# Fitting an antibody to elongation factor 1-beta

How can a binder cover exposed hydrophobic side chains while satisfying the charges and backbone groups around them? This site on elongation factor 1-beta, from candidate division MSBL1, poses that problem across its strands and loops. The structures and binding effects described here may be plausible, but all are computed, not measured.

Target sequence: MSEVAVTLQIMPDGTEIDLDKLEEKVKKAIEVESLKREPVAFGLESLRVITVIPDASGGTDKIEEKILAIDGVQNVKVTDVRRLL

Starting antibody Fv: VH: QVQLVQSGAEVKETGESLNISCKVSGNSFTDDFISWVRQMPGNGLEWMGRINPRTSITNYRPSFQGHVTISADKSTSTAYLQWRSLKASDTAMYYCARIGDPDPEDDGFVYAMDIWGQGTMVTVSS VL: EIVMTQSPLTLPVTPGAPASISCRSSQSLLESNGYNFLDWYLQKPGQSPQLLIYLDNNRFSGVPDRFSGSGSGTDFTLKISRVEAEDVGVYYCMQSLYSQDFGQGTRLEIK

Modelled complex:
């Protein structure tokens, strides 16, 4: 079964969100291959997360739903999907 | 499409209170930030502060902290700039601007002041 | 607070000629993700400011391709390849990294 690497950007609700705690919640919700903080603007930071899922999982909708359900998450975008061979 | 419509021009006296408004239509009010920008007569643009309508958290340029209050009302999709006691030096044009994604189809999260209100002229006489 | 310094403050241009506006920041606007947090605005006479360029070199929707931004770190340039009468106004750079600090403005005039 082939796998895909999915890159997500996760936007917190605002500058008041504790990013250490948010990262912990993300790691509990999905399998994390890498996670780093990126500046966005106006003192805001987003989380860039790479996760690996089975190619047959039917897209990224389930992962996006899991992330959006986390307290302190404003939004999530899939920015890259790459097949792993 | 998003529009920002500001309240009309004001002529006031020193010491009076004032509340000017910025009504947002077309998009969810709570998805973006609202900034207030001052332009004194014959001068450039000066950022005053911004509000996150989702959380009601404000950030002010320090020189405006305590002189003005920025607030938002989710039920009317309206942001406010308020003075308790106006000074003559408050005579200026005041703009609100949305801080949102200038290209929402693009990858990632990007923010800019992409949509501006028409401005509210405030004249304060002694 | 980041000090934004524009030059020139007034720029008279013959119609059809190129124009170049400089913006310098007191500290680097380049971040680890490769973005420069520098935006450009135009305020035409009697109008609200409008976004032209965001993140140094991205044209906002509807902005003609004769406008381009370039630079990195502390030094940025807005270029207009061929100035038209409708380009008259005051141009502002602004840093968007933390607070929102505007340059003092460059007034473009047709001579």
């Amino acid at each position: 079964m082939s796998e895909v690497a999915v890159t997500l950007q996760i936007m917190p609700d605002g500058t008041e969100i504790d990013l250490d705690k948010l990262e912990e919640k993300v790691k509990k919700a999905i399998e994390v291959e890498s996670l780093k903080r990126e500046p966005v603007a106006f003192g805001l930071e987003s989380l860039r997360v790479i996760t690996v899922i089975p190619d047959a999982s039917g897209g990224t909708d389930k992962i996006e739903e899991k992330i959006l359900a986390i307290d302190g998450v404003q939004n999530v975008k899939v920015t890259d999907v790459r097949r792993l061979l | 499409q998003v529009q920002l419509v500001q309240s009309g021009a004001e002529v006031k006296e020193t010491g009076e209170s004032l509340n000017i408004s910025c009504k947002v239509s077309g998009n969810s009010f709570t998805d973006d930030f609202i900034s207030w920008v001052r332009q004194m007569p014959g001068n450039g643009l000066e950022w005053m502060g911004r509000i996150n309508p989702r959380t009601s958290i404000t950030n002010y340029r320090p020189s405006f902290q305590g002189h003005v209050t920025i607030s938002a009302d989710k039920s009317t999709s309206t942001a406010y700039l308020q003075w308790r006691s106006l000074k003559a030096s408050d005579t200026a044009m005041y703009y609100c601007a949305r801080i949102g994604d200038p290209d929402p189809e693009d990858d990632g999260f990007v923010y800019a002041m992409d949509i501006w209100g028409q401005g509210t002229m405030v004249t304060v006489s002694s | 607070e980041i000090v934004m310094t524009q030059s020139p403050l007034t720029l008279p241009v013959t119609p059809g000629a190129p124009a170049s506006i400089s913006c310098r920041s007191s500290q680097s606007l380049l971040e680890s993700n490769g973005y420069n947090f520098l935006d450009w605005y135009l305020q035409k006479p009697g109008q609200s400011p409008q976004l032209l360029i965001y993140l140094d070199n991205n044209r906002f929707s509807g902005v003609p391709d004769r406008f381009s931004g370039s630079g990195s770190g502390t030094d940025f340039t807005l270029k207009i390849s061929r100035v038209e009468a409708e380009d008259v106004g005051v141009y502002y750079c602004m840093q968007s990294l933390y607070s929102q600090d505007f340059g003092q403005g460059t007034r473009l005039e047709i001579k």

Binder residues are marked HC (heavy chain) or LC (light chain), and unmarked residues are the target's. Numbering is sequential along each chain. Each mutant is built on and compared with the reference, the best design so far.

## HC Ile109 and LC Tyr33

What comes of isoleucine in place of HC Phe109 and tyrosine in place of LC Asn33?

Predicted binding is reduced, so the starting design remains the reference. In CDR-H3, isoleucine still touches Gln9, Met11 and Lys77 but loses the ring's contacts with Ile10, Asn75 and Val76. The CDR-L1 tyrosine shifts a hydrogen bond from the backbone of Pro39 to that of Arg37. Either change could be responsible.

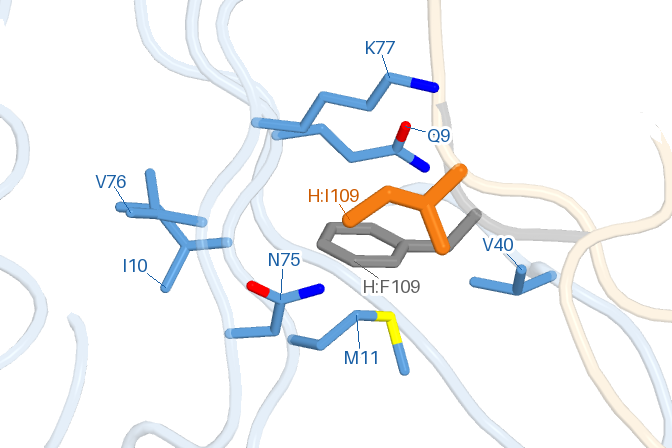
Isoleucine (orange) in place of HC Phe109 (gray), with target residues including Gln9, Met11 and Lys77 in blue. The close-ups each come from a single predicted structure, whose polar contacts are dashed; the description keeps to bonds found in a majority of the models.

## HC Val50 and HC Lys99

How does a mutant fare with valine in place of HC Arg50 and lysine in place of HC Ile99?

It ranks far worse and is dropped. Both original residues, in CDR-H2 and CDR-H3, rest against Phe42, and the arginine hydrogen-bonds to its backbone. The mutant cannot be placed reliably, so losing that bond and burying a charge are only possible explanations.

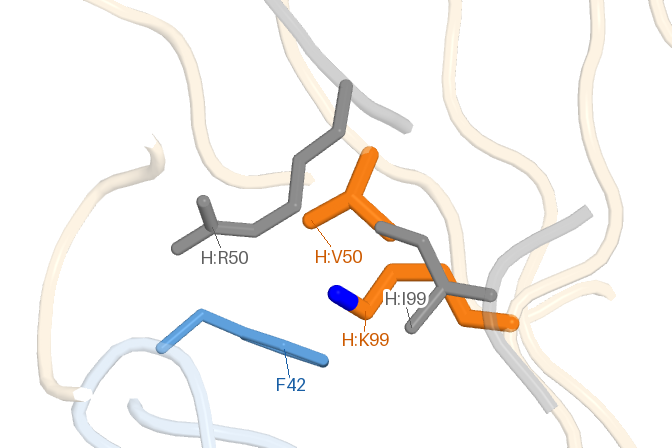
Valine in place of HC Arg50 and lysine in place of HC Ile99, with Phe42.

## HC Gly106 and HC Leu111

What about glycine in place of HC Asp106 and leucine in place of HC Tyr111?

This CDR-H3 pair is predicted to improve binding and enters the reference. The aspartate only grazes Lys77, whereas the backbones of HC Gly106 and HC Pro104 hydrogen-bond to it. Leucine retains the tyrosine's packing against Val40 and Phe42 but gives up Met11 and Leu44. A more flexible, less bulky loop may settle more easily.

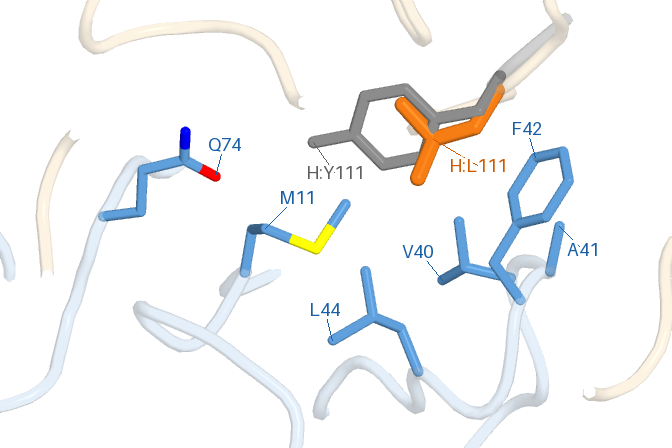
Leucine in place of HC Tyr111, with Met11, Val40, Phe42 and Leu44.

## HC Ser55 and HC Ile109

What follows from serine in place of HC Thr55 and isoleucine in place of HC Phe109?

Predicted binding is essentially unchanged, and the reference stays. The CDR-H2 serine preserves a hydrogen bond to Glu16 but loses packing against Asp13, while isoleucine loses Val76. A hydrophobic side chain without a ring seems tolerable in this setting.

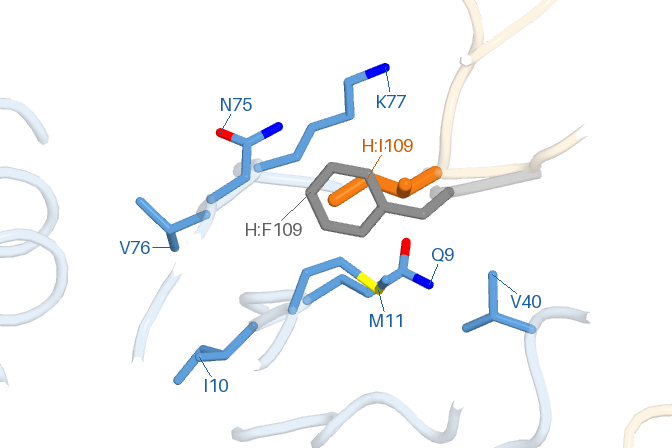
Isoleucine in place of HC Phe109, with Met11, Asn75, Val76 and Lys77.

## HC Lys54 and HC Glu107

How do lysine in place of HC Arg54 and glutamate in place of HC Asp107 affect the design?

It is more likely to bind, by the model, and becomes the reference. The CDR-H2 lysine maintains the salt bridge to Asp13 and trades packing against Gln74 for a hydrogen bond to the Val73 backbone. Neither acid at HC 107 holds a steady contact, which points toward lysine without isolating its effect.

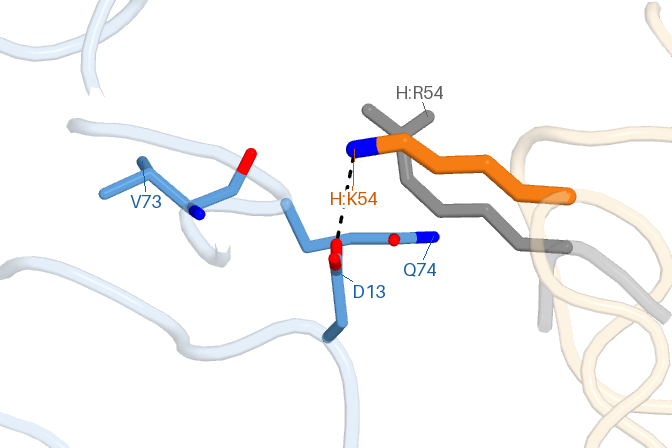
Lysine in place of HC Arg54, with Asp13, Val73 and Gln74.

## HC Asp52 and HC Arg54

What happens with aspartate in place of HC Asn52 and arginine in place of HC Lys54?

The pair is predicted to impair binding and is not kept. Asparagine's hydrogen bonds to Gln74 and the Asp13 backbone give way to a negative charge near Glu16, which probably repels it. Arginine touches Asp13 but lacks the lysine's salt bridge and its bond to Val73.

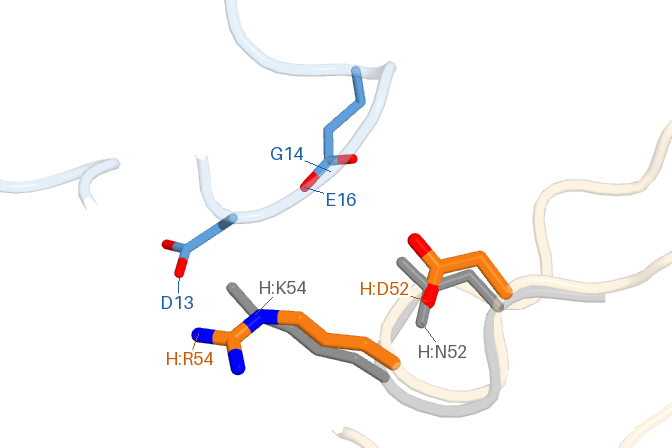
Aspartate in place of HC Asn52 and arginine in place of HC Lys54, with Asp13 and Glu16, the old binder overlaid on the new pose.

## HC Arg54 and HC Tyr111

Where do arginine in place of HC Lys54 and tyrosine in place of HC Leu111 leave the design?

It ranks worse, so neither reversion is adopted. Arginine pairs with Asp13 but misses the Val73 backbone, and HC Thr30 loses its bond to Gln74. Tyrosine regains Leu44, so wider packing does not guarantee a better rank.

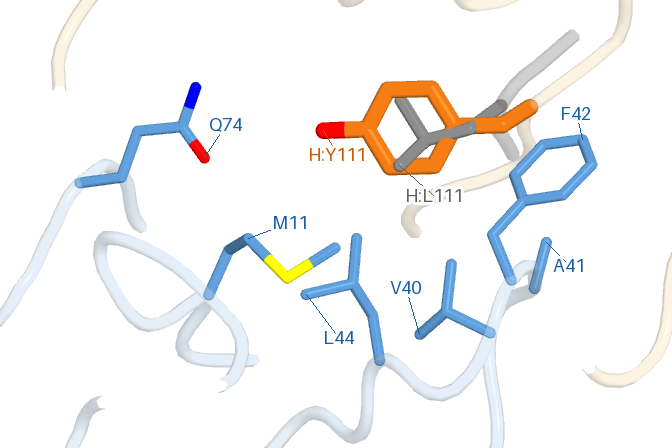
Tyrosine in place of HC Leu111, with Met11, Val40, Phe42 and Leu44.

## HC Arg52 and HC His109

What is the effect of arginine in place of HC Asn52 and histidine in place of HC Phe109?

Predicted binding is greatly reduced, and the reference holds. Arginine gains a salt bridge to Asp13 but loses the hydrogen bond to Gln74, and HC Lys54 lets go of Val73. Histidine loses Ile10, Asn75 and Val76. Crowding in CDR-H2 and a polar ring beside Met11 may both contribute.

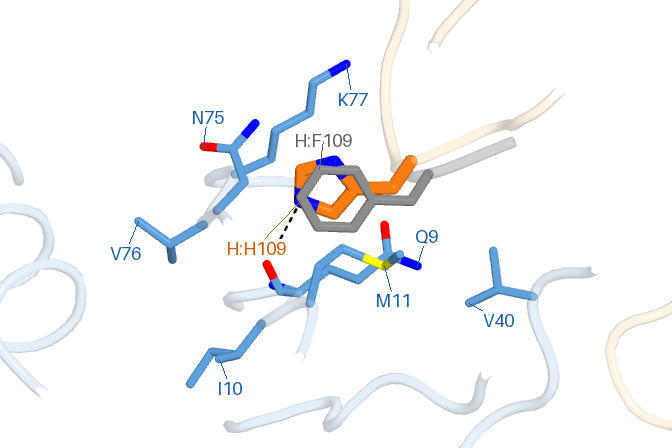
Histidine in place of HC Phe109, with Ile10, Met11, Asn75 and Val76.

## HC Ser108 and LC Leu37

What do serine in place of HC Gly108 and leucine in place of LC Phe37 bring?

Predicted binding is improved, and both are carried forward. Serine keeps glycine's backbone bond to Lys77, while the backbone bond to Gln9 passes from HC Phe109 to HC Glu107. The CDR-L1 leucine retains Ala41 but leaves Pro39 and Val40, and HC Phe109 now reaches Val40. The smaller LC side chain may give CDR-H3 room to resettle.

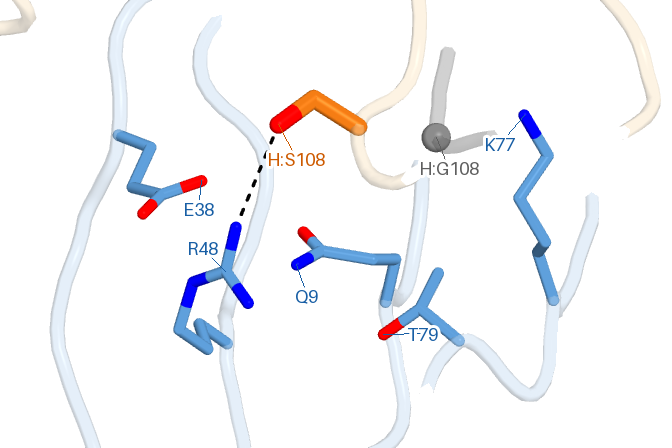
Serine in place of HC Gly108, with Gln9, Glu38, Arg48 and Lys77.

## HC Leu57 and LC Phe37

How does the design respond to leucine in place of HC Ile57 and phenylalanine in place of LC Leu37?

By the model it is less likely to bind, and both are discarded. The CDR-H2 leucine only brushes Glu16, where isoleucine packs. Phenylalanine recovers Pro39 and Val40 while HC Phe109 loses Val40 and Ile10, suggesting that the rings compete for space.

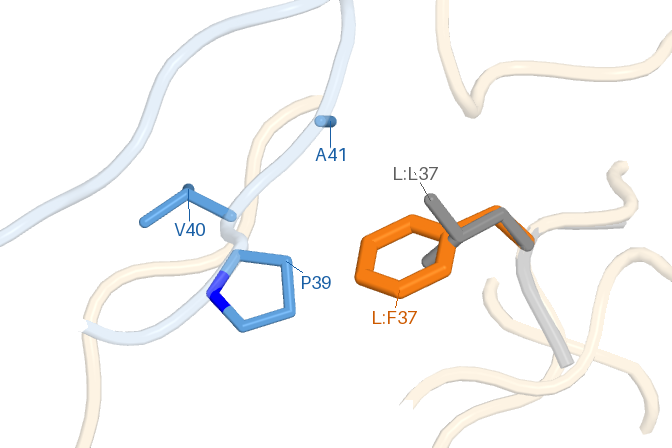
Phenylalanine in place of LC Leu37, with Pro39, Val40 and Ala41.

## HC Ser59 and HC Thr104

What results from serine in place of HC Asn59 and threonine in place of HC Pro104?

The mutant ranks worse and is set aside. Serine loses a marginal CDR-H2 contact with Thr15. Threonine keeps the backbone bond to Lys77, but HC Phe109 leaves Val40 and HC Leu111 leaves Met11. Proline's rigidity may help shape CDR-H3.

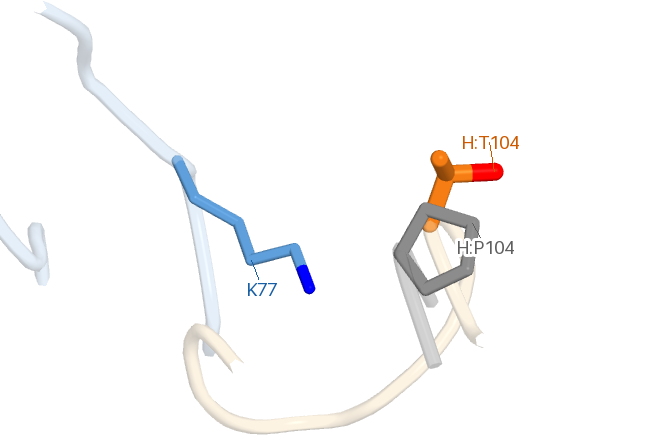
Threonine in place of HC Pro104, with Lys77.

## HC Ser55 and LC Phe37

And with serine in place of HC Thr55 and phenylalanine in place of LC Leu37?

This pair is predicted to impair binding severely, so the reference stands. Serine still touches Asp13, but neighbouring HC Lys54 loses its salt bridge there. Phenylalanine again covers Pro39 and Val40, and HC Glu107 loses its bond to Gln9. Since serine appears tolerated beside HC Arg54, threonine may matter particularly beside lysine.

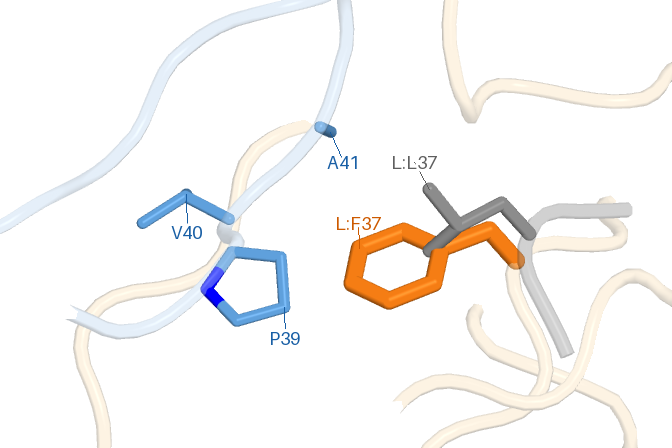
Phenylalanine in place of LC Leu37, with Pro39, Val40 and Ala41.

## HC Leu57 and LC Arg99

How do leucine in place of HC Ile57 and arginine in place of LC Ser99 perform?

The mutant is far less likely to bind, by the model, and is dropped. Leucine still lies against Glu16, and neither residue at LC 99, in CDR-L3, steadily engages the target. HC Glu107 loses Gln9 and HC Leu111 loses Met11, but the contacts do not explain so large a fall.

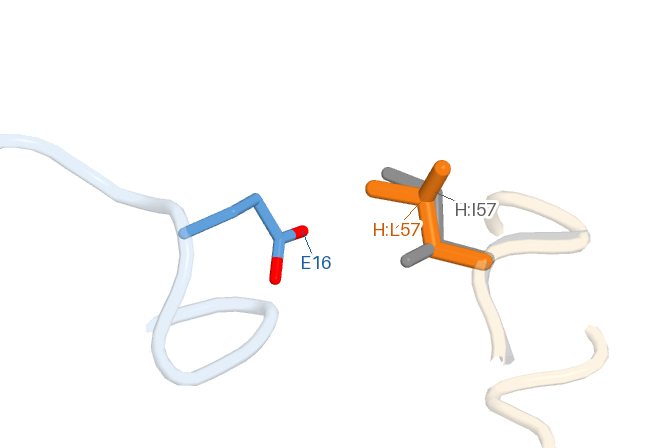
Leucine in place of HC Ile57, with Glu16.

## HC Leu57 and HC Gly108

What if the design has leucine in place of HC Ile57 and glycine in place of HC Ser108?

Predicted binding is reduced, and neither is retained. Both positions keep their partners, Glu16 and Lys77 respectively. However, the Gln9 bond returns from HC Glu107 to HC Phe109, and HC Leu111 leaves Met11. Serine may restrain the loop in a way that glycine cannot.

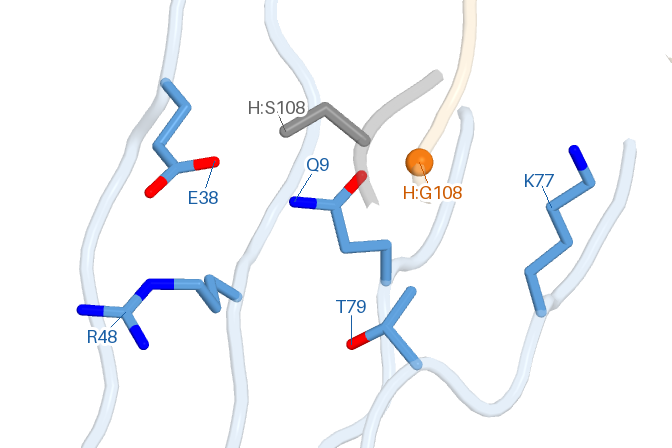
Glycine in place of HC Ser108, with Gln9, Glu38, Arg48 and Lys77.

## HC Ser55 and HC Gly103

What comes of serine in place of HC Thr55 and glycine in place of HC Asp103?

This mutant ranks far worse, leaving the reference intact. Serine again stays against Asp13 while HC Lys54 loses its salt bridge, supporting the idea that threonine helps position the lysine. Glycine removes a CDR-H3 negative charge that grazes Lys77, which may add to the cost.

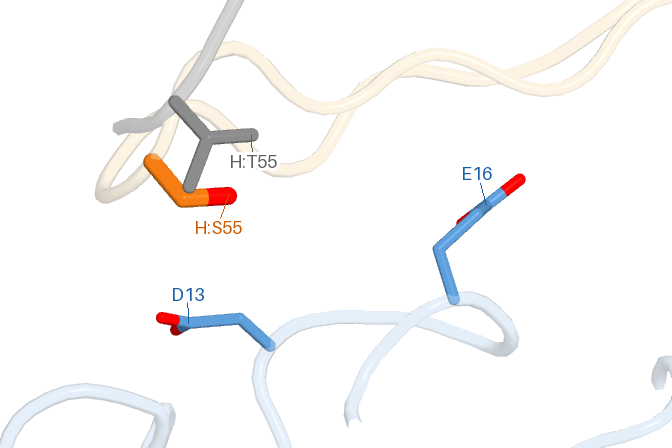
Serine in place of HC Thr55, with Asp13 and Glu16.

## HC Leu57 and HC Gly103

How does leucine in place of HC Ile57 fare alongside glycine in place of HC Asp103?

Together they are predicted to impair binding and are not adopted. Leucine keeps Glu16, but glycine loses the aspartate's faint contact with Lys77. The backbone bonds from HC Pro104 and HC Gly106 to Lys77 also disappear, and HC Glu107 switches to it from Gln9. The aspartate may help organize this loop.

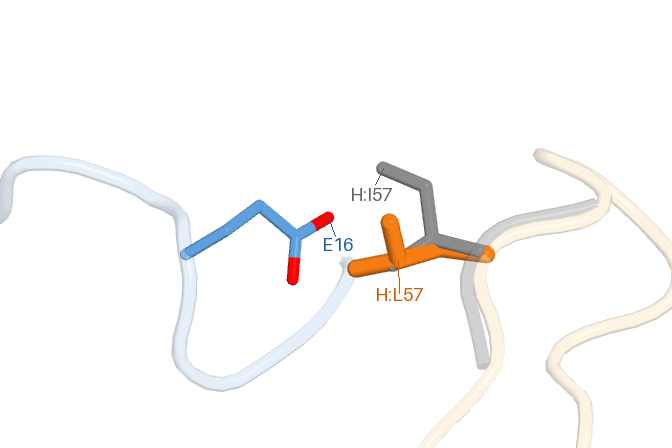
Leucine in place of HC Ile57, with Glu16.

## What does this target want from a binder?

The best design carries HC Lys54, HC Gly106, HC Glu107, HC Ser108, HC Leu111 and LC Leu37. It ranks far better than the start, and its interface is predicted with confidence.

Final sequence: VH: QVQLVQSGAEVKETGESLNISCKVSGNSFTDDFISWVRQMPGNGLEWMGRINPKTSITNYRPSFQGHVTISADKSTSTAYLQWRSLKASDTAMYYCARIGDPDPEGESFVLAMDIWGQGTMVTVSS VL: EIVMTQSPLTLPVTPGAPASISCRSSQSLLESNGYNLLDWYLQKPGQSPQLLIYLDNNRFSGVPDRFSGSGSGTDFTLKISRVEAEDVGVYYCMQSLYSQDFGQGTRLEIK

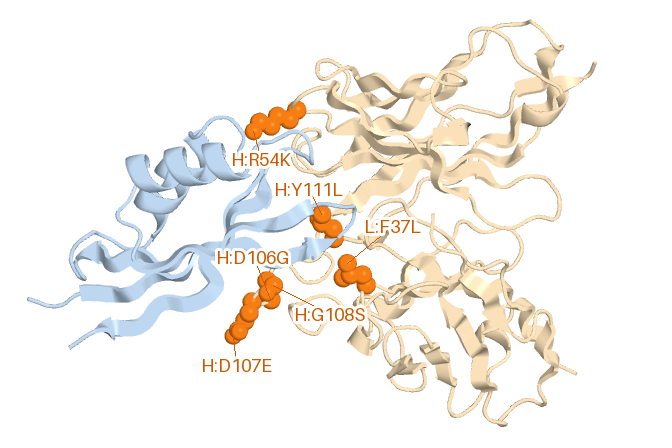
The final complex, with the target pale blue, the binder pale orange and side chains that differ from the start as orange spheres.

Because substitutions come in pairs, preferences at single positions are inferences. The predictions favor hydrophobic cover for Met11, Val40 and Phe42 from HC Phe109, HC Leu111 and HC Ile99, with LC Leu37 alongside at Ala41. Hydrogen bonds from HC Arg50, LC Ser96 and LC Leu97 secure the backbone at Phe42 and Gly43.

Around Asp13, they favor neutral HC Asn52, positive HC Lys54 and beta-branched HC Thr55 and HC Ile57. Lys77 is met by acidic HC Asp101 and the backbones of HC Pro104, HC Gly106 and HC Ser108.

They disfavor pairs that put charge at HC 52, HC 99 or LC 99, histidine at HC 109 or glycine at HC 103, or that restore the aromatic rings at HC 111 or LC 37.